# A helical minibinder against an acidic and greasy patch of a STAS/SEC14 domain

The surface this binder covers is mostly helical and has two characters. One side is rich in acidic residues, which favor positively charged partners. The other exposes greasy side chains among polar ones, a place for hydrophobic packing. The target is a STAS/SEC14 domain-containing protein from Microscilla, and the binder is a small helical protein of 94 residues. The complexes were modelled and the effects on binding were estimated in silico; nothing here was measured.

Target sequence: MLQELFNSDFCTISFNKSQQNIQIAWQTPPVAIENQDFKDSLSQLVLVIEAYQPVSLIINAEYFNFTIEPELQEWYQQNIITKYLEANIKKIGIIKPQDFVTGLSMEQMFKAVVSSGKISLSFFNDIDAVNDWLNEQEIAA

Starting binder sequence: SEEEELEKKALKALEKAMKKFKKGEVTPEDIEEAEEALEELIKERIKEDPIYAYLYEFLEKARGGTPKEILEAYYLLLSVLDPASRAELRAIRQ

The predicted pose of the binder on its target:
């Protein structure tokens, strides 16, 4: 069961106690999202991560429609990815945005994390695929 | 330098395509010219740092878009390859 921790025009942030994950779900806002709205939303996510210490993160970007330009990608890497690492987040599952260019900008933004191998990060079509991936268990031979 | 020439070529080709797109005049040839210039720049960057090889995958994925989406993707790609051109490219997108 998800406990909603934060709700704004741009996103909701929820905690799943049984799975020990945090989900940030981007919404379709009444006004166009801007760089500062993105930064503010992610700053809130960091506070929730610090308070709840999740083992994994779900980014529901299905309705996210915002091209993340390289300057903002660099900010994300310096200010947000570093916090994921400090919190020992091991898995990040991303539900793909419907907007094509938004999706490309997100992949570009996460390139360094994927290459580092420090966090297991993958893109998925829906929440069920993410949950299946997060619940995979090591099977003894 | 050779890199500066490739950066200018990519910027010029992309600016041309973006301006023509805004006028409803962009052609497949305009997009292909921008793509070829970006490929040359990526190839040169890979000589300096192999990590840039992922940009070929980015370019390939961009081909799946509409003309508008392709040009936006090329904007993102050049913005990574040539940070000095970011302000000029943003002005043209406006």
């Amino acid at each position: 069961m998800l406990q909603e921790l934060f709700n704004s025009d741009f996103c909701t942030i929820s905690f799943n106690k049984s799975q020990q994950n945090i989900q940030i779900a981007w919404q379709t806002p009444p006004v166009a999202i801007e760089n500062q709205d993105f930064k503010d939303s992610l700053s809130q996510l960091v506070l929730v991560i610090e308070a709840y210490q999740p083992v994994s993160l779900i980014i529901n970007a299905e309705y996210f429609n915002f091209t993340i330009e390289p300057e903002l990608q660099e900010w994300y890497q310096q200010n947000i990815i570093t916090k994921y690492l400090e919190a020992n987040i091991k898995k990040i599952g991303i539900i793909k945005p419907q907007d094509f260019v938004t999706g490309l900008s997100m992949e570009q933004m996460f390139k360094a994390v994927v290459s580092s191998g420090k966090i297991s990060l993958s893109f998925f079509n829906d929440i069920d695929a993410v949950n299946d991936w997060l619940n995979e268990q090591e099977i003894a031979a | 330098s050779e890199e500066e020439e490739l950066e200018k070529k990519a910027l010029k080709a992309l600016e041309k395509a973006m301006k023509k797109f805004k006028k409803g005049e962009v052609t497949p040839e305009d997009i292909e010219e921008a793509e070829e210039a970006l490929e040359e720049l990526i190839k040169e960057r890979i000589k300096e740092d192999p990590i840039y090889a992922y940009l070929y995958e980015f370019l390939e994925k961009a081909r799946g878009g509409t003309p508008k989406e392709i040009l936006e993707a090329y904007y993102l790609l050049l913005s990574v390859l040539d940070p000095a051109s970011r302000a000029e490219l943003r002005a043209i997108r406006q």

On the target, the acidic side comprises E69, E71 and E74, close to P70. The greasier side includes F100, V101 and L104, with Q108 and K111 further along. In the starting model, binder helix 3 met the second group through Y54, F58 and K61. Helix 4 lay across both, and helix 5 offered R86, R90 and R93 to the acids.

## I92→A

I92 sat in helix 5 of the binder and made no steady contact with the target. The change trimmed it to a small methyl group.

Under I92→A, the predicted affinity of this binder moved downward, so the parent sequence stayed as it was. A92 touched nothing on the target either, so direct contacts don't explain the loss. I92 may help pack the binder's own helices.

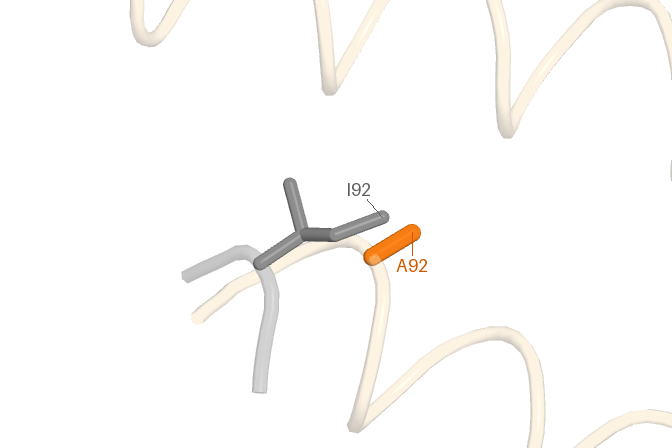
Close-up of I92→A, old side chain gray and new one orange; no target residue is close enough to be drawn. In every panel, a dashed line is a polar contact in that particular model; the description keeps to bonds found in a majority of the models.

## E69→I with A73→L

Both residues were in binder helix 4. The binder's E69 packed against the target's F100 and V101, while A73 only grazed L104. The changes made both side chains greasy, and position 73 bulkier.

The binder with E69→I and A73→L was predicted to underperform the running best by a wide margin, and the parent was kept. The model no longer placed the binder reliably, so no new contacts can be read. The added bulk at 73 may have been hard to fit, but the pair can't be separated here.

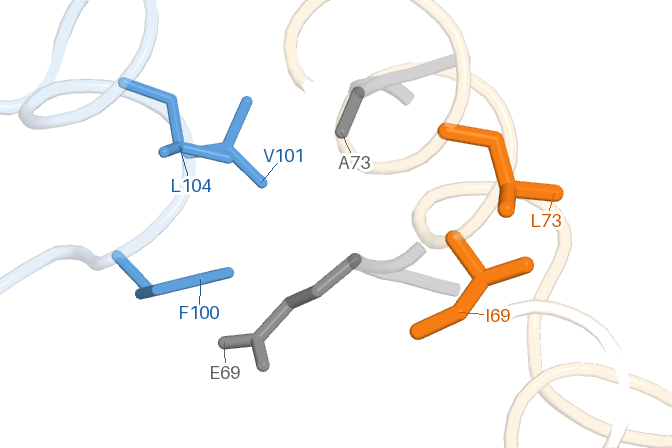
Close-up of E69→I and A73→L, with the target's F100, V101 and L104.

## L77→I

L77, in helix 4, made only light contact with the target's Q108. Isoleucine is equally greasy and the same size, but differently shaped.

The L77→I variant's predicted binding to the target outperformed the running best, and the change was carried forward. I77 touched Q108 as lightly as before. Elsewhere, I51 gained contact with K111 and F58 with E107, and K61 exchanged L104 for F100; L76 lost T67 and V80 lost P70. The contact at 77 doesn't explain the gain, though the new shape may have let its neighbors settle differently.

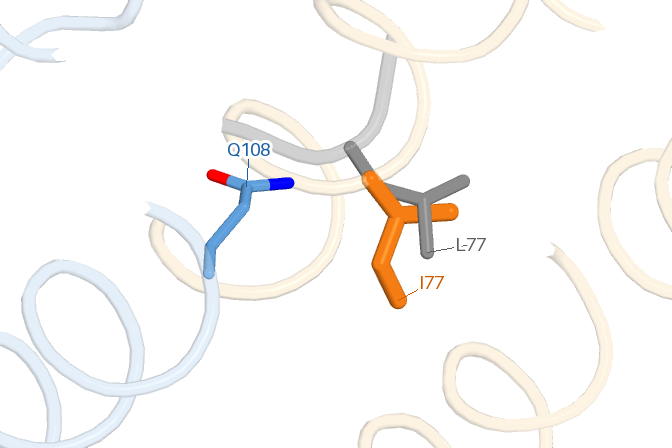
Close-up of L77→I, with the target's Q108.

## E72→A

E72, in helix 4, packed against the target's V101. Alanine removed its charge and most of its length.

What happened to predicted binding with E72→A was that it stayed about where it was, and the parent was retained. A72 still packed against V101. A greasy valine offers a carboxylate no charged partner, which may be why losing the acid cost so little.

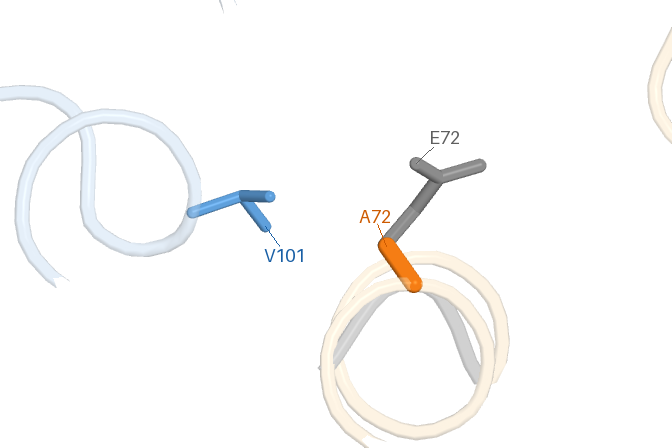
Close-up of E72→A, with the target's V101.

## E69→F with R90→Y

The binder's E69, in helix 4, again packed against F100 and V101. R90, in helix 5, formed a salt bridge with the target's E71. Both were replaced by aromatic residues.

Here E69→F with R90→Y kept predicted binding roughly steady, and the parent was not replaced. The binder was modelled in a different pose, however: F69 packed against the target's L47, and Y90 against E4, L5 and F6, with a hydrogen bond to E4. The similar result therefore says little about either residue's worth at the original site.

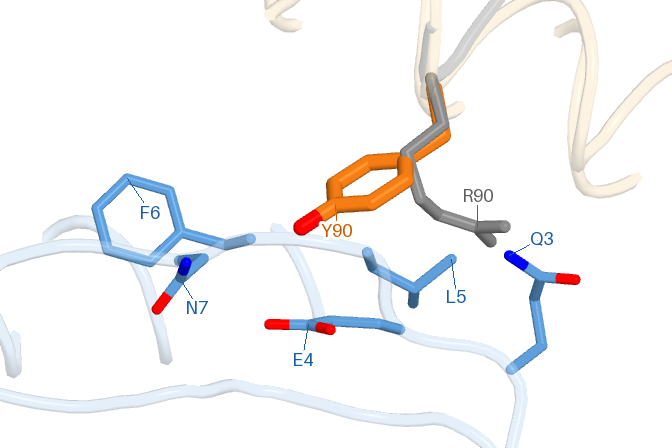
Close-up of R90→Y, the old binder laid onto the new pose, with the target's Q3, E4, L5, F6 and N7.

## Y54→W

Y54, in helix 3, packed against the target's Q108 and K111. Tryptophan kept an aromatic ring there but made it larger.

Under Y54→W, the predicted affinity of this binder moved sharply downward, and the parent stood. W54 packed against the same two residues, so the contacts don't account for the drop. The bulkier ring may have fitted less comfortably.

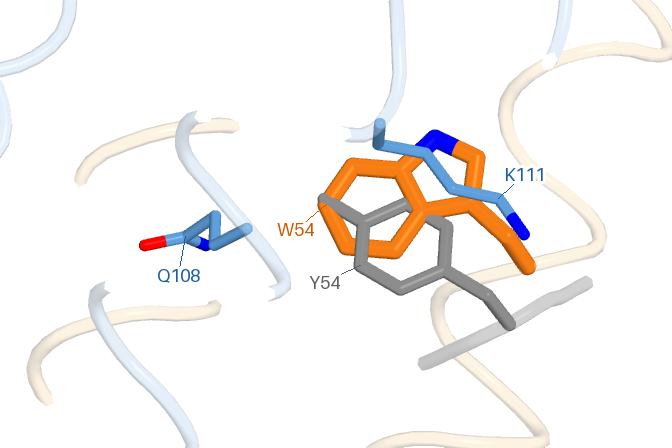
Close-up of Y54→W, with the target's Q108 and K111.

## L76→V

L76, in helix 4, packed against the target's L104 and S105, and its backbone hydrogen-bonded to Q108. Valine is still greasy, but shorter.

The binder with L76→V was predicted to underperform the running best by a large margin, so it was set aside. No reliable placement on the target remained from which to read contacts. The shorter side chain probably filled the space beside L104 less well.

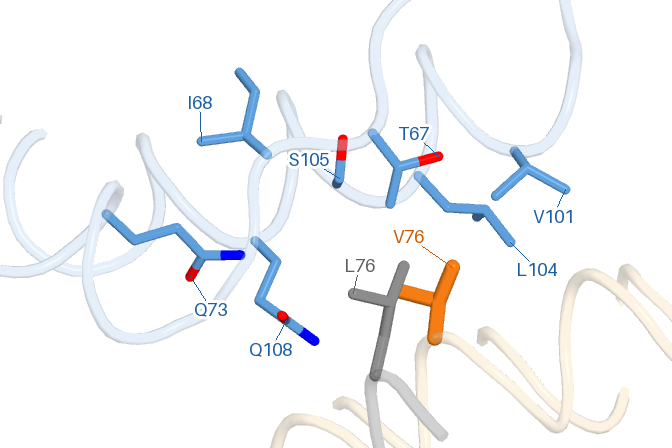
Close-up of L76→V, with the target's T67, I68, Q73, V101, L104, S105 and Q108.

## L76→T with I77→S

These neighbors lay in helix 4. L76 had the contacts just described, with L104, S105 and Q108, and I77 brushed Q108. Both changes replaced a greasy side chain with a smaller, polar one.

The L76→T, I77→S variant's predicted binding to the target fell far short of the running best, and the parent was kept. Again the model gave no dependable pose. Lost hydrophobic packing is a plausible cause, though the two contributions can't be divided.

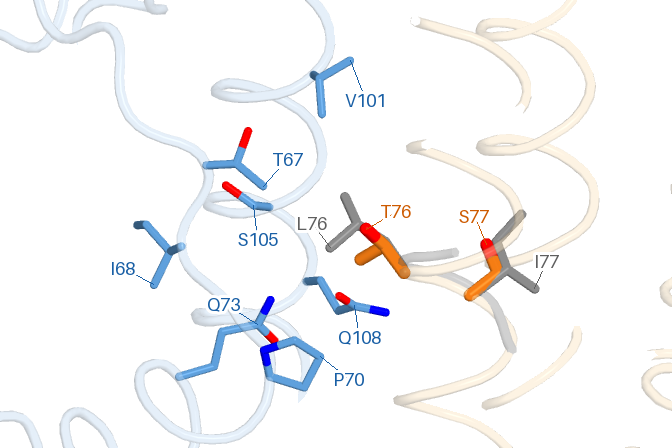
Close-up of L76→T and I77→S, the variant laid onto the earlier design's pose, with the target's T67, I68, P70, Q73, V101, S105 and Q108.

## K61→R with E72→A

K61, in helix 3, packed against the target's F100 and formed a salt bridge with E107. E72, in helix 4, packed against V101. Arginine preserved the positive charge at 61, while the alanine at 72 had already been tried alone.

What happened to predicted binding with K61→R and E72→A was that it went up, and both changes entered the parent sequence. All the listed contacts survived: R61 with F100 and E107, A72 with V101. Since E72→A alone made little difference, K61→R is the likelier contributor, perhaps through arginine's larger head group, but an effect of the pair can't be excluded.

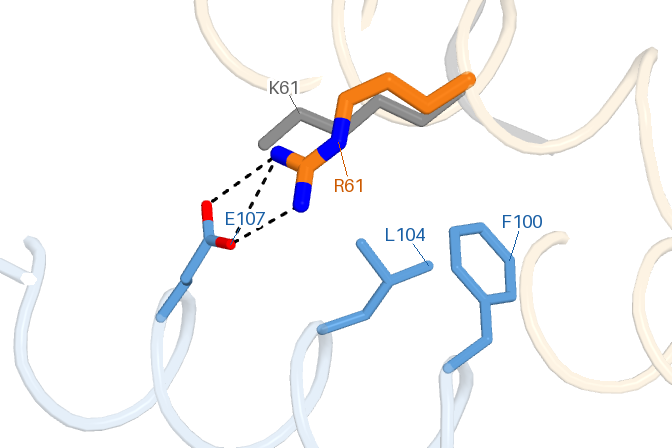
Close-up of K61→R, with the target's F100, L104 and E107.

## L55→W

L55, in helix 3, made only slight contact with the target's Q108. Tryptophan put a much larger ring at that position.

Here L55→W lowered predicted binding severely, and the parent remained in place. The binder shifted: W55 packed against E69 and P70, and Y54 turned to P70 and Q73, losing K111. I51 gave up K111 and S115 for P70. The large ring probably couldn't be accommodated in the original arrangement.

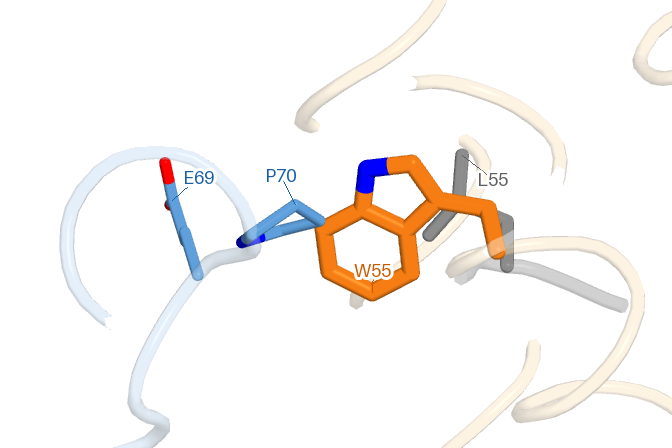
Close-up of L55→W, the old binder laid onto the new pose, with the target's E69 and P70.

## G65→K

G65 lay in the loop between helices 3 and 4 and had no steady contact with the target. Lysine gave it a long, positively charged side chain.

Under G65→K, the predicted affinity of this binder moved upward, and the lysine was carried forward. K65 now packed against F100. The greasy stretch of its side chain may have covered some of that ring, where glycine had nothing to offer.

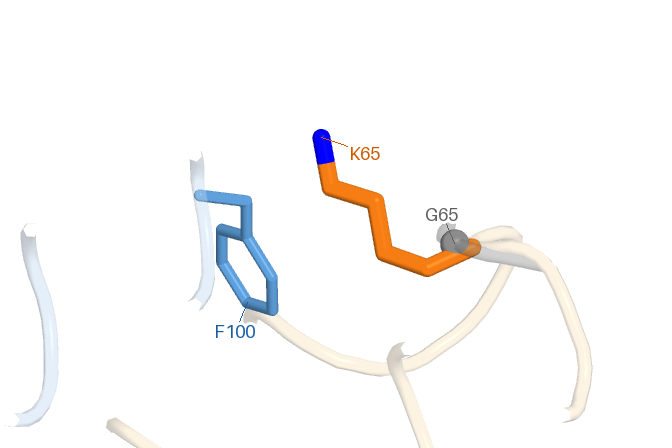
Close-up of G65→K, with the target's F100.

## R93→G

R93, in helix 5, formed a salt bridge with the target's E69. Glycine removed the whole side chain.

The binder with R93→G was predicted to match the running best closely, and the parent was left unchanged. G93 had no steady contact with the target. The lost salt bridge may have been worth little overall, as can happen when charged groups must give up water to pair.

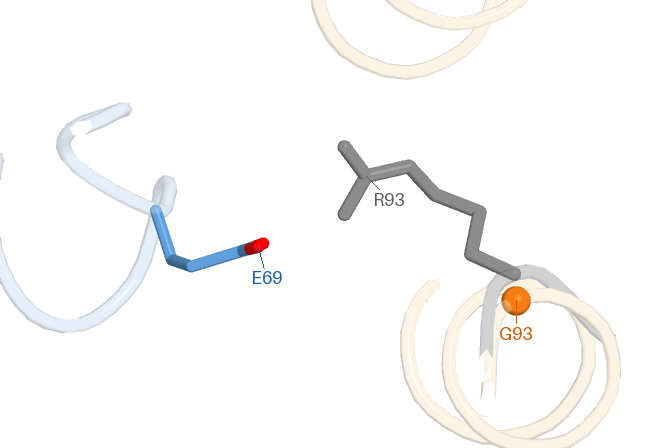
Close-up of R93→G, with the target's E69.

## R86→F

R86, also in helix 5, packed against the target's P70 and formed a salt bridge with E74. Phenylalanine kept the bulk but not the charge.

The R86→F variant's predicted binding to the target underperformed the running best, and arginine was kept. F86 packed against P70 and E71, and Y54 lost its contact with Q108. A neutral ring can't replace the charge pairing with E74, which may account for the loss.

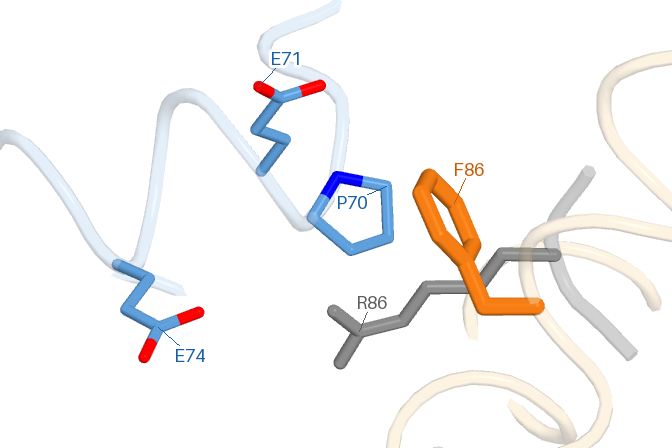
Close-up of R86→F, with the target's P70, E71 and E74.

## A73→M with S79→A

Both residues were in helix 4. A73 lightly touched the target's F100 and L104, and S79 packed against P70. One change added a long greasy side chain; the other removed a hydroxyl.

What happened to predicted binding with A73→M and S79→A was that it went down steeply, so neither was adopted. M73 packed more fully against F100 and L104, and A79 stayed on P70. L76 gained T67, but A62 lost F100 and Y75 lost P70. Crowding by methionine may have disturbed these neighbors, though the changes weren't tested apart.

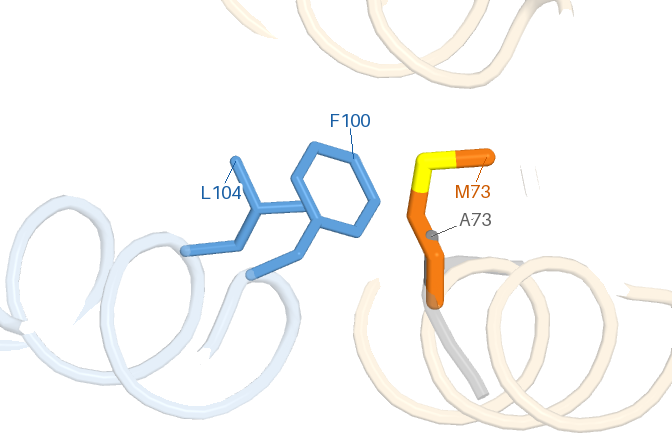
Close-up of A73→M, with the target's F100 and L104.

## R93→Y

R93 still held its salt bridge to the target's E69. Tyrosine offered an uncharged aromatic ring instead.

Here R93→Y kept predicted binding about steady, and the parent was retained. Y93 made only light contact with T67 and E69. As with glycine, losing the charge pair had little net effect, which suggests that this site is permissive.

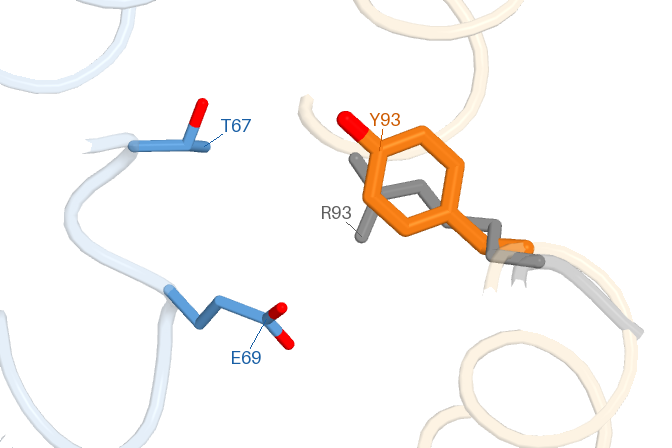
Close-up of R93→Y, with the target's T67 and E69.

## I77→E

I77, in helix 4, still brushed the target's Q108. Glutamate replaced its greasy side chain with a negatively charged one.

Under I77→E, the predicted affinity of this binder moved far downward, and isoleucine was kept. The model gave no trustworthy placement, so E77's contacts can't be described. A charge probably sits poorly at a position that had been hydrophobic.

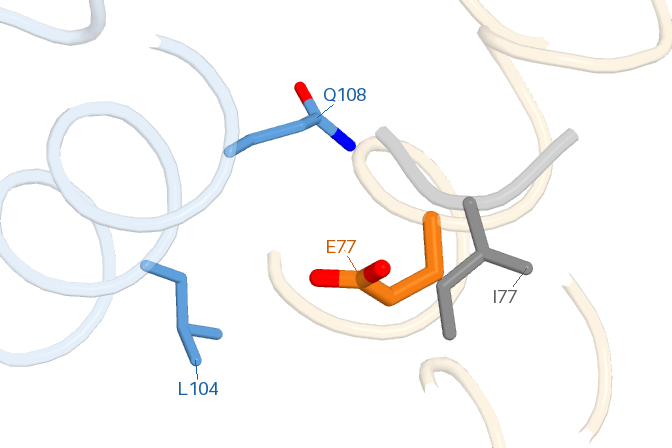
Close-up of I77→E, with the target's L104 and Q108.

## The overall best

The best design carried L77→I, K61→R, E72→A and G65→K, and was predicted to bind far better than the starting sequence. Its interface was modelled with confidence.

Best binder sequence: SEEEELEKKALKALEKAMKKFKKGEVTPEDIEEAEEALEELIKERIKEDPIYAYLYEFLERARGKTPKEILAAYYLILSVLDPASRAELRAIRQ

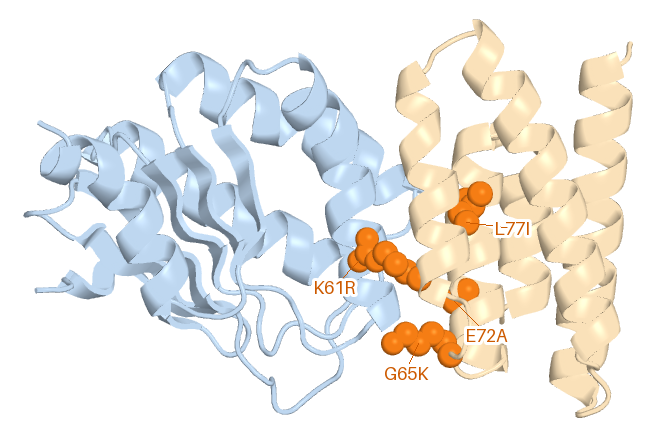
The whole final complex, target pale blue and binder pale orange, with the side chains that differ from the start as orange spheres.

## What this target wants from a binder

The predictions favor a greasy helix 4 centered on position 76, where leucine packed against L104 and S105; a shorter valine fared far worse, as did threonine alongside a change at 77. Position 77 also favored a hydrophobic residue, with isoleucine ahead of leucine and glutamate strongly disfavored.

On helix 3, tyrosine was preferred to tryptophan at 54, beside Q108 and K111, and leucine to tryptophan at 55. Near F100 and E107, a long, positively charged residue suited 61, with arginine probably better than lysine. In the loop, a lysine at 65 that reached F100 was an improvement on glycine.

Toward the acidic side, 86 favored arginine, which packed on P70 and paired with E74. Not every salt bridge mattered as much: 93 tolerated glycine or tyrosine. Position 72 accepted alanine against V101, so an acid wasn't needed there.

The predictions advise against large rings at 54 and 55, and against polar or charged residues at 77. Larger side chains at 73 deserve caution, since both attempts fared badly, but each came with another change. I92 is worth keeping despite touching nothing on the target. The roles of the binder's E69 and R90 remain open, because they were changed only in combinations, one of which moved the binder elsewhere.